# Reshaping a nanobody against a DNA methyltransferase domain

The surface covered by this nanobody was a patch of helices and neighboring loops, where aliphatic side chains lay among polar groups and exposed backbone. It belonged to the DNA binding domain of a 6-O-methylguanine DNA methyltransferase family protein from Gammaproteobacteria.

Target sequence: MVAVELKQMIWQIVALIPEGKVATYGQVAKLCGYPGYARYVGQTLKQLPKDTLLPWHRVINAKGKIAFPVNTQAFQSQAMRLHDEGVKVIAGSISLKQYAWDGIVSEP

Starting nanobody: EVQLVESGGGLVQAGGSLRLSCAASGSISLRGPNRWYRQAPGKQRELVASILSNGRTNYVDSVKGRFTISRDNAENTLYLQMNSLKPEDTAVYYCWDLQVSDGIRRYWGQGTQVTVSS

The predicted pose of the binder on its target:
């Protein structure tokens, strides 16, 4: 029950991240009411089906980096999706100053 | 089909209060995330308040302390209590719902007019 509710909240929060912005795993966990569950957020997003419409690519680690190893298809897929939204990815890094979601977005 | 229907808008003097309601028709349960937006004449639509599925709320600075978002799951209704109203609160207010279980779908109400006179 609690685990199912948390997974759904993670999906809901990630769906709210606007195009062209990013959030950290820890920020998503905090917005779900479970600060400190950043690893669980990552595990939950890894379980998404490959054809998901959920914008998992907008979630990165606290250092502003794509969490997948550079030599993986997952890394390249995430980097390409971010580039398509106008988010600069340089050597796997994204500027949190420029692209971080504020967690309360006034966009429709 | 699914409709979100706002009510409770109207004309009110500055300093007054209004309570907006948003009811969902059809098979949709308002479980959150839910939001209220507003659009003043000649301006872009802006977020006013949000409530997550776990009940956590957030507000834009201009309404903090004056507005309260709430949801009654039993009545399937979202509310916005607006106190200490100011002329700058004049806008069409829209209810918004996010549904994730059927893919990702966003629903908007048609809006209710709030006019605050000085």
């Amino acid at each position: 029950m609690v685990a199912v509710e948390l997974k759904q909240m993670i999906w809901q929060i990630v769906a709210l991240i606007p195009e062209g912005k990013v959030a950290t795993y820890g920020q998503v966990a905090k917005l779900c009411g479970y600060p400190g569950y950043a690893r669980y957020v990552g595990q939950t997003l890894k379980q998404l089906p490959k054809d998901t419409l959920l914008p998992w690519h907008r979630v990165i680690n606290a250092k502003g980096k794509i969490a997948f190893p550079v030599n993986t298809q997952a890394f390249q897929s995430q980097a390409m999706r971010l580039h398509d939204e106008g988010v600069k990815v340089i050597a796997g890094s994204i500027s949190l100053k420029q692209y971080a979601w504020d967690g309360i977005v006034s966009e429709p | 089909e699914v409709q979100l229907v706002e009510s409770g808008g109207g004309l009110v003097q500055a300093g007054g209060s209004l309570r907006l309601s948003c009811a969902a028709s059809g098979s949709i349960s308002l479980r959150g995330p839910n939001r209220w937006y507003r659009q003043a004449p000649g301006k872009q639509r802006e977020l006013v308040a949000s409530i997550l599925s776990n009940g956590r709320t957030n507000y834009v600075d201009s309404v903090k302390g004056r507005f309260t978002i709430s949801r009654d799951n039993a009545e399937n209704t979202l509310y916005l209590q607006m106190n200490s109203l100011k002329p700058e609160d004049t806008a069409v207010y829209y209810c918004w719902d996010l549904q994730v279980s059927d893919g990702i779908r966003r629903y908007w109400g048609q809006g209710t007019q709030v006019t605050v006179s000085s």

Every structure and binding effect here was a computational call on a modelled interface, with nothing measured. A script chose the changes and applied each set to the current lead. Numbering is sequential along each chain, without an antibody scheme, and residues belong to the binder unless assigned to the target.

## Step 1: arginine 35 to glycine, asparagine 54 to serine

Arg35 in CDR1 grazed target Leu16 and Val105. Asn54 in CDR2 rested on target Met9 and hydrogen-bonded to the target's Cys32 backbone. What this pair did to predicted binding was reduce it sharply, so the starting design remained the lead. No reliable pose emerged. Serine may have been too short for that bond, or glycine may have loosened the fold.

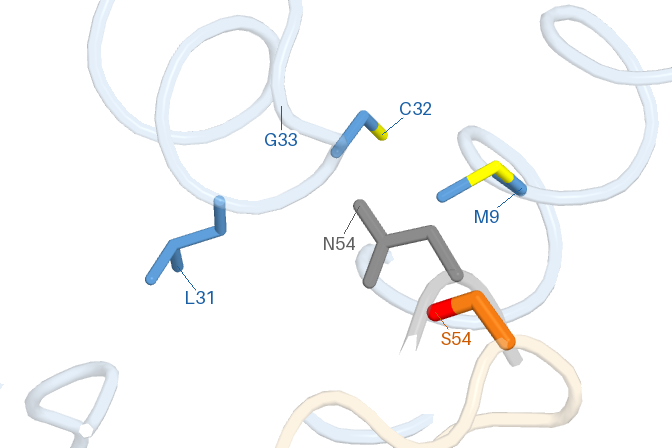
Asparagine 54 to serine, with the old side chain gray, the new one orange, and target Met9, Leu31, Cys32 and Gly33 blue. These views use one predicted model apiece and draw its polar contacts as dashes; the text goes by what most predictions agree on, which may be fewer bonds.

## Step 2: arginine 35 to lysine, leucine 98 to phenylalanine

Leu98 in CDR3 sat against target Leu16, which Arg35 also brushed. Together these changes strongly disfavored predicted binding and were dropped. The complex could not be modelled with confidence. Lysine kept the charge but offered different hydrogen-bonding geometry, while phenylalanine added bulk, and either could have been responsible.

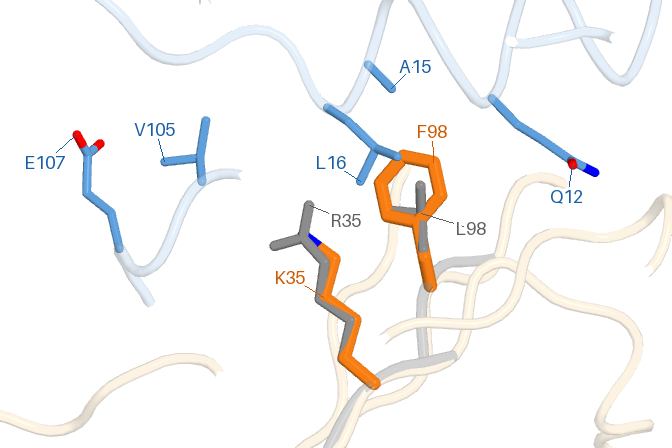
Leucine 98 to phenylalanine and arginine 35 to lysine, overlaid on the earlier pose near target Ala15, Leu16, Val105 and Glu107.

## Step 3: glycine 32 to phenylalanine

Gly32 in CDR1 lay just within reach of target Gln12. With phenylalanine in place, the binder was predicted to fall far short of the current lead, so glycine stayed. Its placement became uncertain, suggesting that the ring lacked room or that the loop needed glycine's backbone freedom.

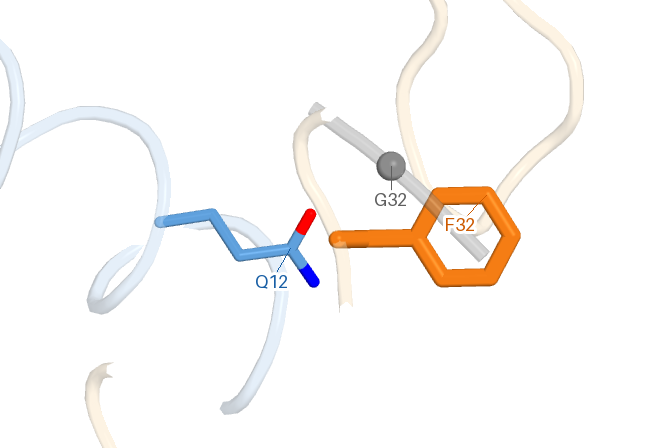
Glycine 32 to phenylalanine beside target Gln12.

## Step 4: tryptophan 96 to leucine, isoleucine 104 to valine

In CDR3, Trp96 covered target Leu16, and binder Ile104 nestled against target Ala15, Leu53 and Leu54. The computed verdict was an impaired binder, and neither change was kept. There was no dependable pose to inspect, but both replacements were smaller and plausibly buried less hydrophobic surface.

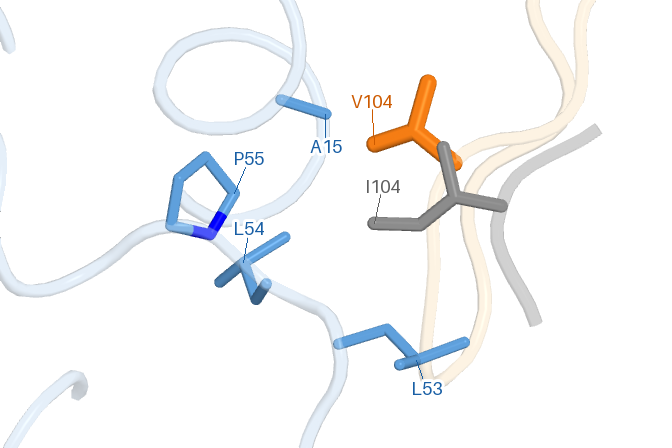
Isoleucine 104 to valine, overlaid on the earlier pose near target Ala15, Leu53 and Leu54.

## Step 5: leucine 52 to isoleucine, isoleucine 104 to phenylalanine

Leu52 in CDR2 met target Ile13, while binder Ile104 leaned on target Ala15, Leu53 and Leu54. The pair was highly unfavorable for predicted binding and was discarded. No clear binding mode remained. Both positions stayed hydrophobic, so shape probably mattered at one or both.

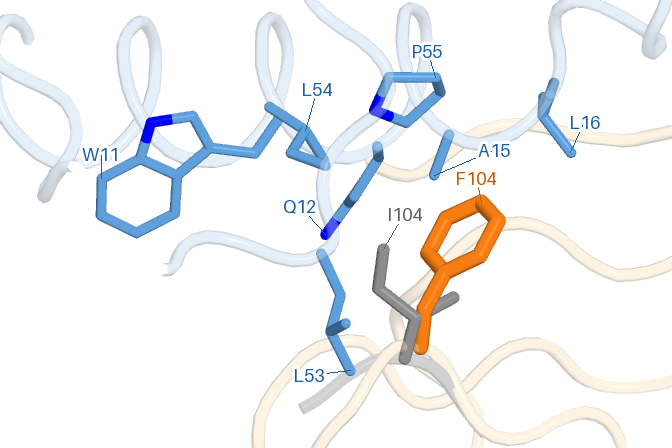
Isoleucine 104 to phenylalanine, overlaid on the earlier pose near target Trp11, Ala15, Leu53 and Leu54.

## Step 6: glycine 32 to asparagine, leucine 52 to aspartate

Gly32 skimmed target Gln12, and Leu52 pressed against target Ile13. This variant greatly reduced predicted binding, leaving the lead unchanged. Its contacts could not be trusted. Burying a carboxylate against isoleucine would be costly, though losing the glycine could also have explained the result.

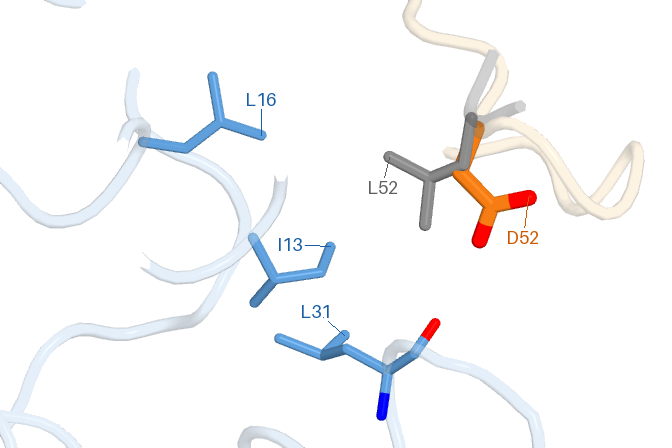
Leucine 52 to aspartate, overlaid on the earlier pose near target Ile13, Leu16 and Leu31.

## Step 7: asparagine 54 to valine, valine 100 to histidine

Asn54 bridged target Met9 and the target's Cys32 backbone, while Val100 in CDR3 lay against target Gln12. These changes heavily disfavored modelled binding and were set aside. The binder found no convincing position. Valine's side chain could not hydrogen-bond, and histidine may have been too large or polar for its spot.

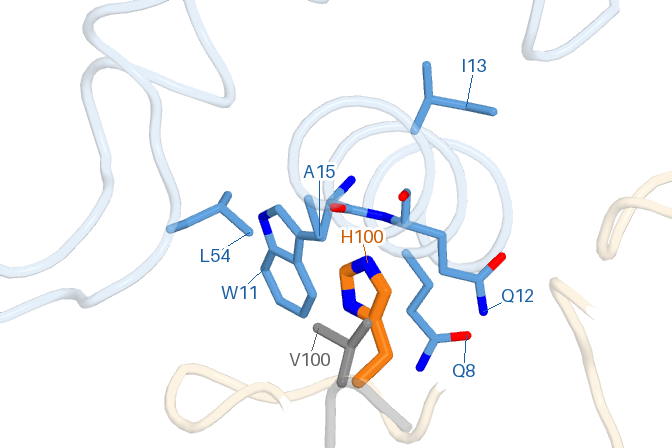
Valine 100 to histidine near target Trp11, Gln12 and Ala15.

## Step 8: arginine 31 to leucine, valine 100 to isoleucine

Arg31 in CDR1 had no consistent target partner, whereas Val100 contacted target Gln12. With both changes in place, the binder badly underperformed the current lead in the prediction and was dropped. The pose was unresolved, and the earlier contacts did not readily explain so large a loss.

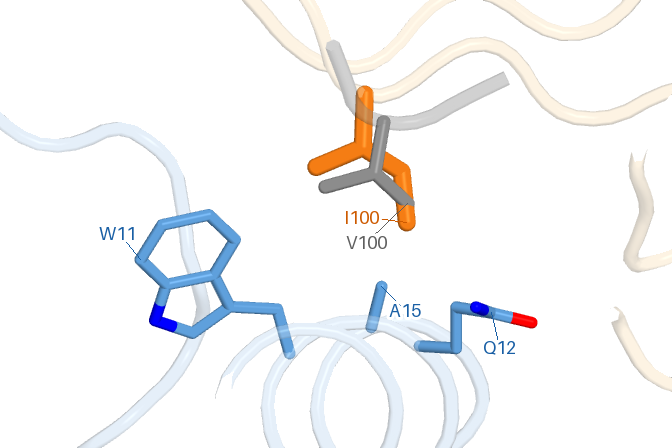
Valine 100 to isoleucine near target Trp11, Gln12 and Ala15.

## Step 9: arginine 106 to tyrosine

Arg106 in CDR3 hydrogen-bonded to the backbone of target Ala15. The predicted verdict was a severely impaired binder, so arginine stayed. No trustworthy complex was obtained. Tyrosine could donate a hydrogen bond in principle, but its rigid ring probably could not match arginine's flexible reach, and it lacked the charge.

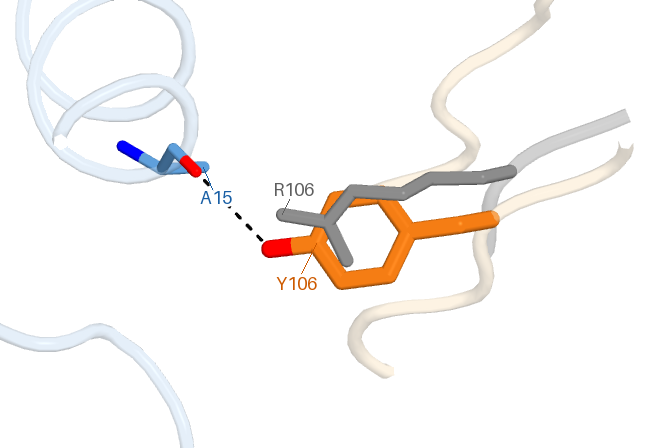
Arginine 106 to tyrosine beside target Ala15.

## Step 10: proline 33 to leucine, asparagine 58 to aspartate

Pro33 in CDR1 fitted against target Gln12 and Leu16, and Asn58 in CDR2 against target Ile104. The combination was unfavorable for predicted binding and was not kept. The docking was uncertain. Losing proline could have relaxed the loop, but this step alone could not separate that from the added charge.

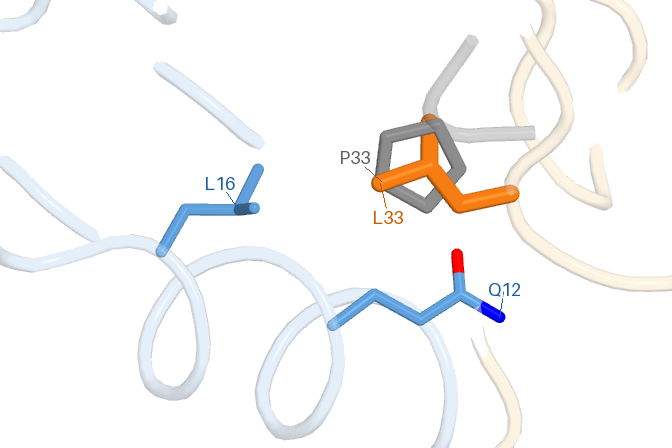
Proline 33 to leucine near target Gln12 and Leu16.

## Step 11: arginine 106 to methionine

This change again replaced the side chain bonded to the target's Ala15 backbone. What methionine did to predicted binding was cut it steeply, and the lead held. No settled pose resulted. Methionine was long and flexible, so this and the tyrosine result suggested a need for arginine's charged, hydrogen-bonding tip.

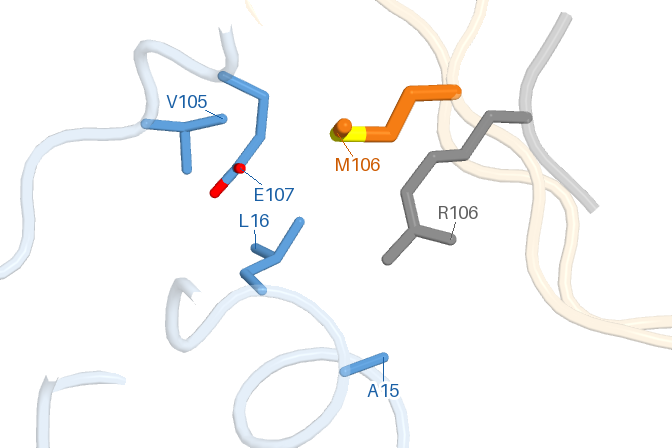
Arginine 106 to methionine near target Ala15, Leu16, Val105 and Glu107.

## Step 12: asparagine 58 to aspartate

Asn58, which rested on target Ile104, was now changed alone. Aspartate here favored predicted binding, and this variant became the current lead.

Asp58 lay against both Ile104 and Val105 of the target. The broader contact may have seated CDR2 better on that loop, although it did not explain why a negative charge helped. The result also pointed to proline 33 to leucine as the likely liability in step 10.

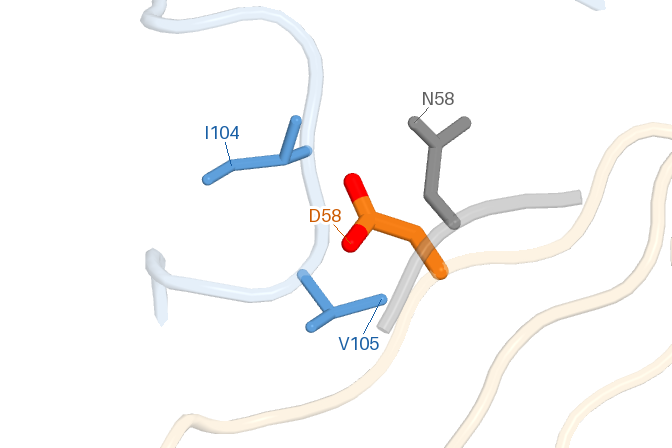
Asparagine 58 to aspartate near target Ile104 and Val105.

## Step 13: glycine 32 to threonine, tyrosine 59 to threonine

In the new lead, the Gly32 backbone hydrogen-bonded to target Gln12, and Tyr59 in CDR2 grazed target Val105. With both threonines in place, the binder was predicted to trail far behind, and neither was retained. It could not be placed reliably. A branched side chain at 32 may have distorted CDR1, consistent with the earlier replacements of this glycine.

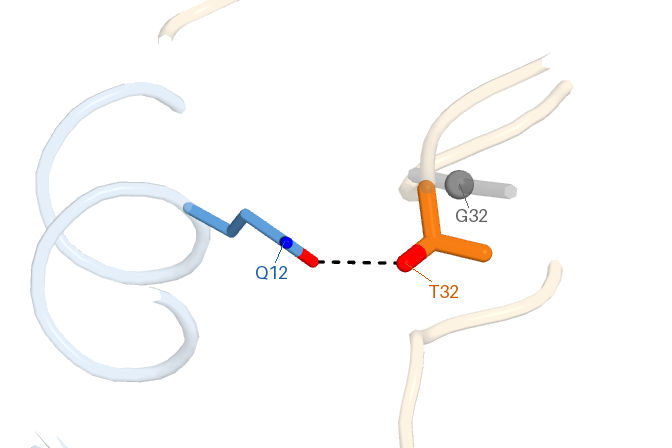
Glycine 32 to threonine beside target Gln12.

## Step 14: tyrosine 59 to valine, aspartate 102 to proline

Tyr59 made only glancing contact with target Val105, and Asp102 in CDR3 had no lasting contact. The computed verdict was an improved binder, and both changes joined Asp58 in the current lead.

Val59 still only brushed target Val105, and Pro102 had no steady partner. The gains appeared elsewhere: framework Leu47 met target Glu107, Ser50 hydrogen-bonded to the target's Ile104 backbone, and Leu52 reached target Leu31. The effect was probably indirect, with proline stiffening CDR3 or valine adjusting the CDR2 strand, but neither was tested alone.

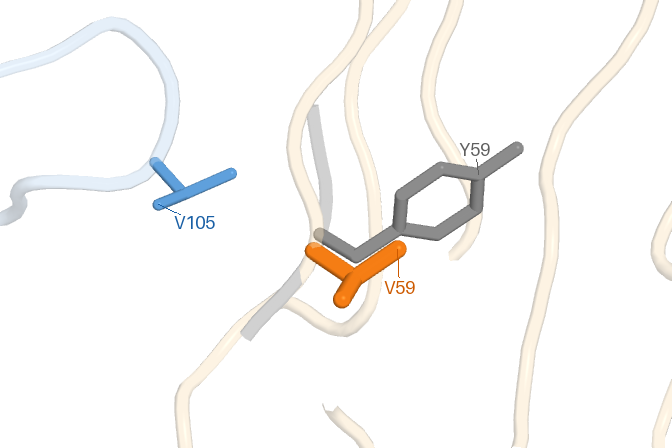
Tyrosine 59 to valine beside target Val105.

## Step 15: arginine 56 to phenylalanine

Arg56 in CDR2 hydrogen-bonded to the target's Lys30 backbone and lay along target Leu31. Phenylalanine was very unfavorable for predicted binding, so arginine stayed. The variant lacked a credible pose. A ring might have covered the leucine, but it could not supply the backbone bond, a likely reason for the loss.

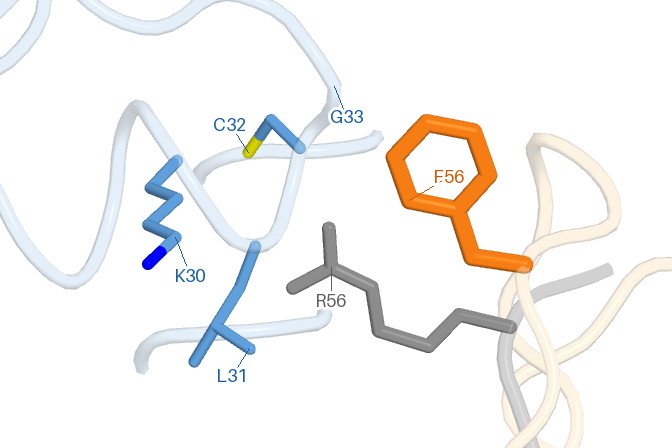
Arginine 56 to phenylalanine near target Lys30, Leu31 and Cys32.

## Step 16: leucine 98 to isoleucine, isoleucine 104 to valine

Leu98 contacted target Leu16, and binder Ile104 contacted target Leu53 and Leu54. This variant reduced predicted binding by a wide margin and was discarded.

Val104 kept both leucine contacts, but Ile98 left target Leu16 and merely grazed target Ala15. The hydrogen bonds from Gly32 to target Gln12 and from Ser50 to target Ile104 disappeared, as did Leu47's contact with target Glu107. Branching near the backbone at 98 may have shifted the whole binder, though the valine could have contributed.

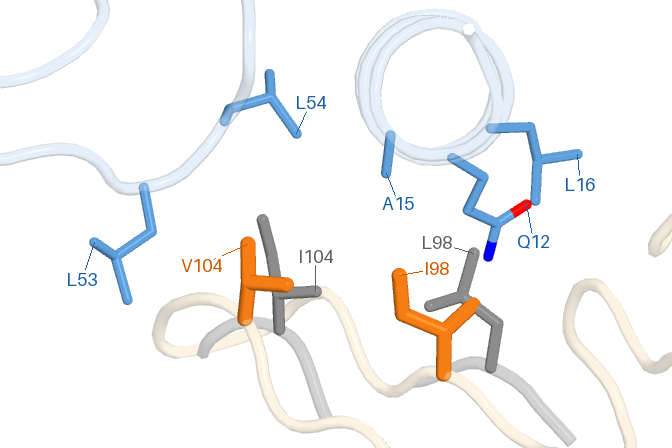
Isoleucine 104 to valine and leucine 98 to isoleucine near target Ala15, Leu16, Leu53 and Leu54.

## Step 17: asparagine 54 to arginine, aspartate 58 to tyrosine

Asn54 touched target Met9 and bonded to the target backbone at Leu31 and Cys32, while Asp58 sat on target Ile104 and Val105. The changes strongly disfavored computed binding and were dropped. No firm pose was found. Both replacements were much larger, and either may have overfilled a site suited to a compact polar group.

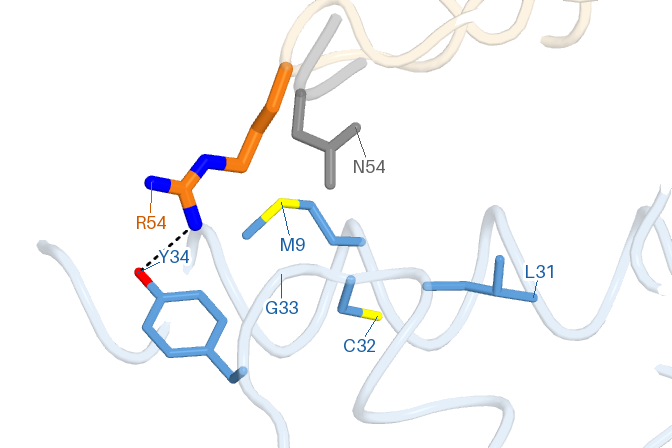
Asparagine 54 to arginine near target Met9, Leu31, Cys32 and Tyr34.

## Step 18: proline 33 to leucine, arginine 56 to isoleucine

Pro33 lay against target Gln12 and Leu16, and Arg56 engaged the target's Lys30 backbone and Leu31. With these changes in place, the binder was expected to perform far below the current lead, which stood. Its orientation was unreliable. Losing proline's rigidity and arginine's hydrogen bond could each have hurt, as steps 10 and 15 suggested.

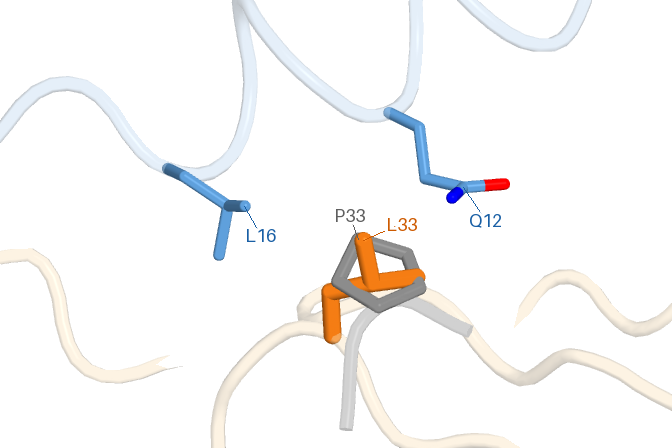
Proline 33 to leucine beside target Gln12 and Leu16.

## Step 19: threonine 57 to asparagine, leucine 98 to methionine

Thr57 in CDR2 lightly touched target Ile104, and Leu98 rested on target Leu16. The predicted verdict was an improved binder, and both changes were carried forward.

Asn57 remained marginal, while Met98 covered both Ala15 and Leu16 of the target. Pro102 gained contact with target Trp11, although Gly32 lost its bond to target Gln12 and binder Ile104 let go of target Leu53. Unbranched methionine may have followed the helix surface better than leucine, isoleucine or phenylalanine, but its effect was not separated from that of Asn57.

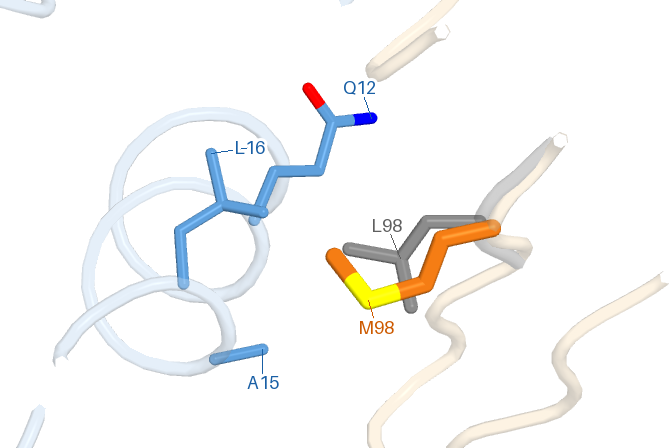
Leucine 98 to methionine near target Gln12, Ala15 and Leu16.

## The resulting design

The best design came from step 19 and carried Asn57, Asp58, Val59, Met98 and Pro102. It was predicted to bind far better than the start, with a confidently modelled interface.

Final sequence: EVQLVESGGGLVQAGGSLRLSCAASGSISLRGPNRWYRQAPGKQRELVASILSNGRNDVVDSVKGRFTISRDNAENTLYLQMNSLKPEDTAVYYCWDMQVSPGIRRYWGQGTQVTVSS

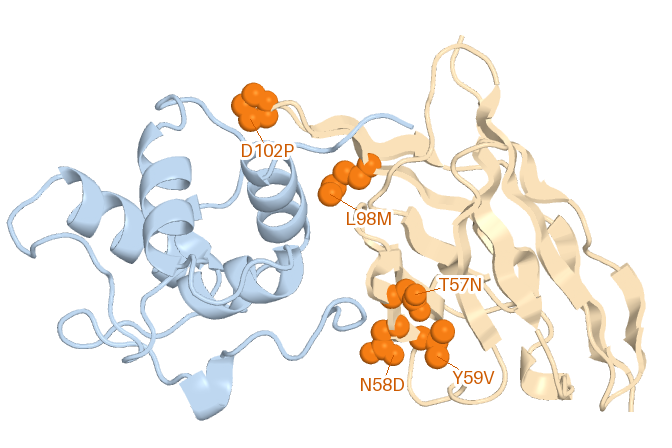
The whole final complex, with the target pale blue, the binder pale orange, and side chains differing from the start as orange spheres.

## What this target wants from a binder

The predictions favored closely fitted hydrophobic side chains over the target helix bearing Trp11, Gln12, Ile13, Ala15 and Leu16. The binder supplied Pro33, Leu52, Trp96, Met98 and Val100 there, with Pro102 and its own Ile104 extending the cover to target Leu48 and Leu54, respectively.

Around that core, they favored hydrogen-bonding groups: Ser53 for target Gln12, and compact Asn54 and long Arg56 for the target backbone from Lys30 to Cys32. Asp58 suited target Ile104 and Val105. In the final model, Arg35 and Ser50 bonded to the target's Ile104 backbone, while target Glu107 received a salt bridge from Arg35, a hydrogen bond from Tyr37 and packing from Leu47.

The clearest things to avoid, from single changes, were phenylalanine at 32 or 56 and tyrosine or methionine at 106, although Arg106 was not among the final model's main contacts. Paired changes argued less directly against replacing Pro33, Arg35 or Asn54, putting charge at 52, or resizing the side chains at 100 and 104. Even conservative swaps accompanied large predicted losses, so the models appeared to favor precise shape as well as hydrophobicity.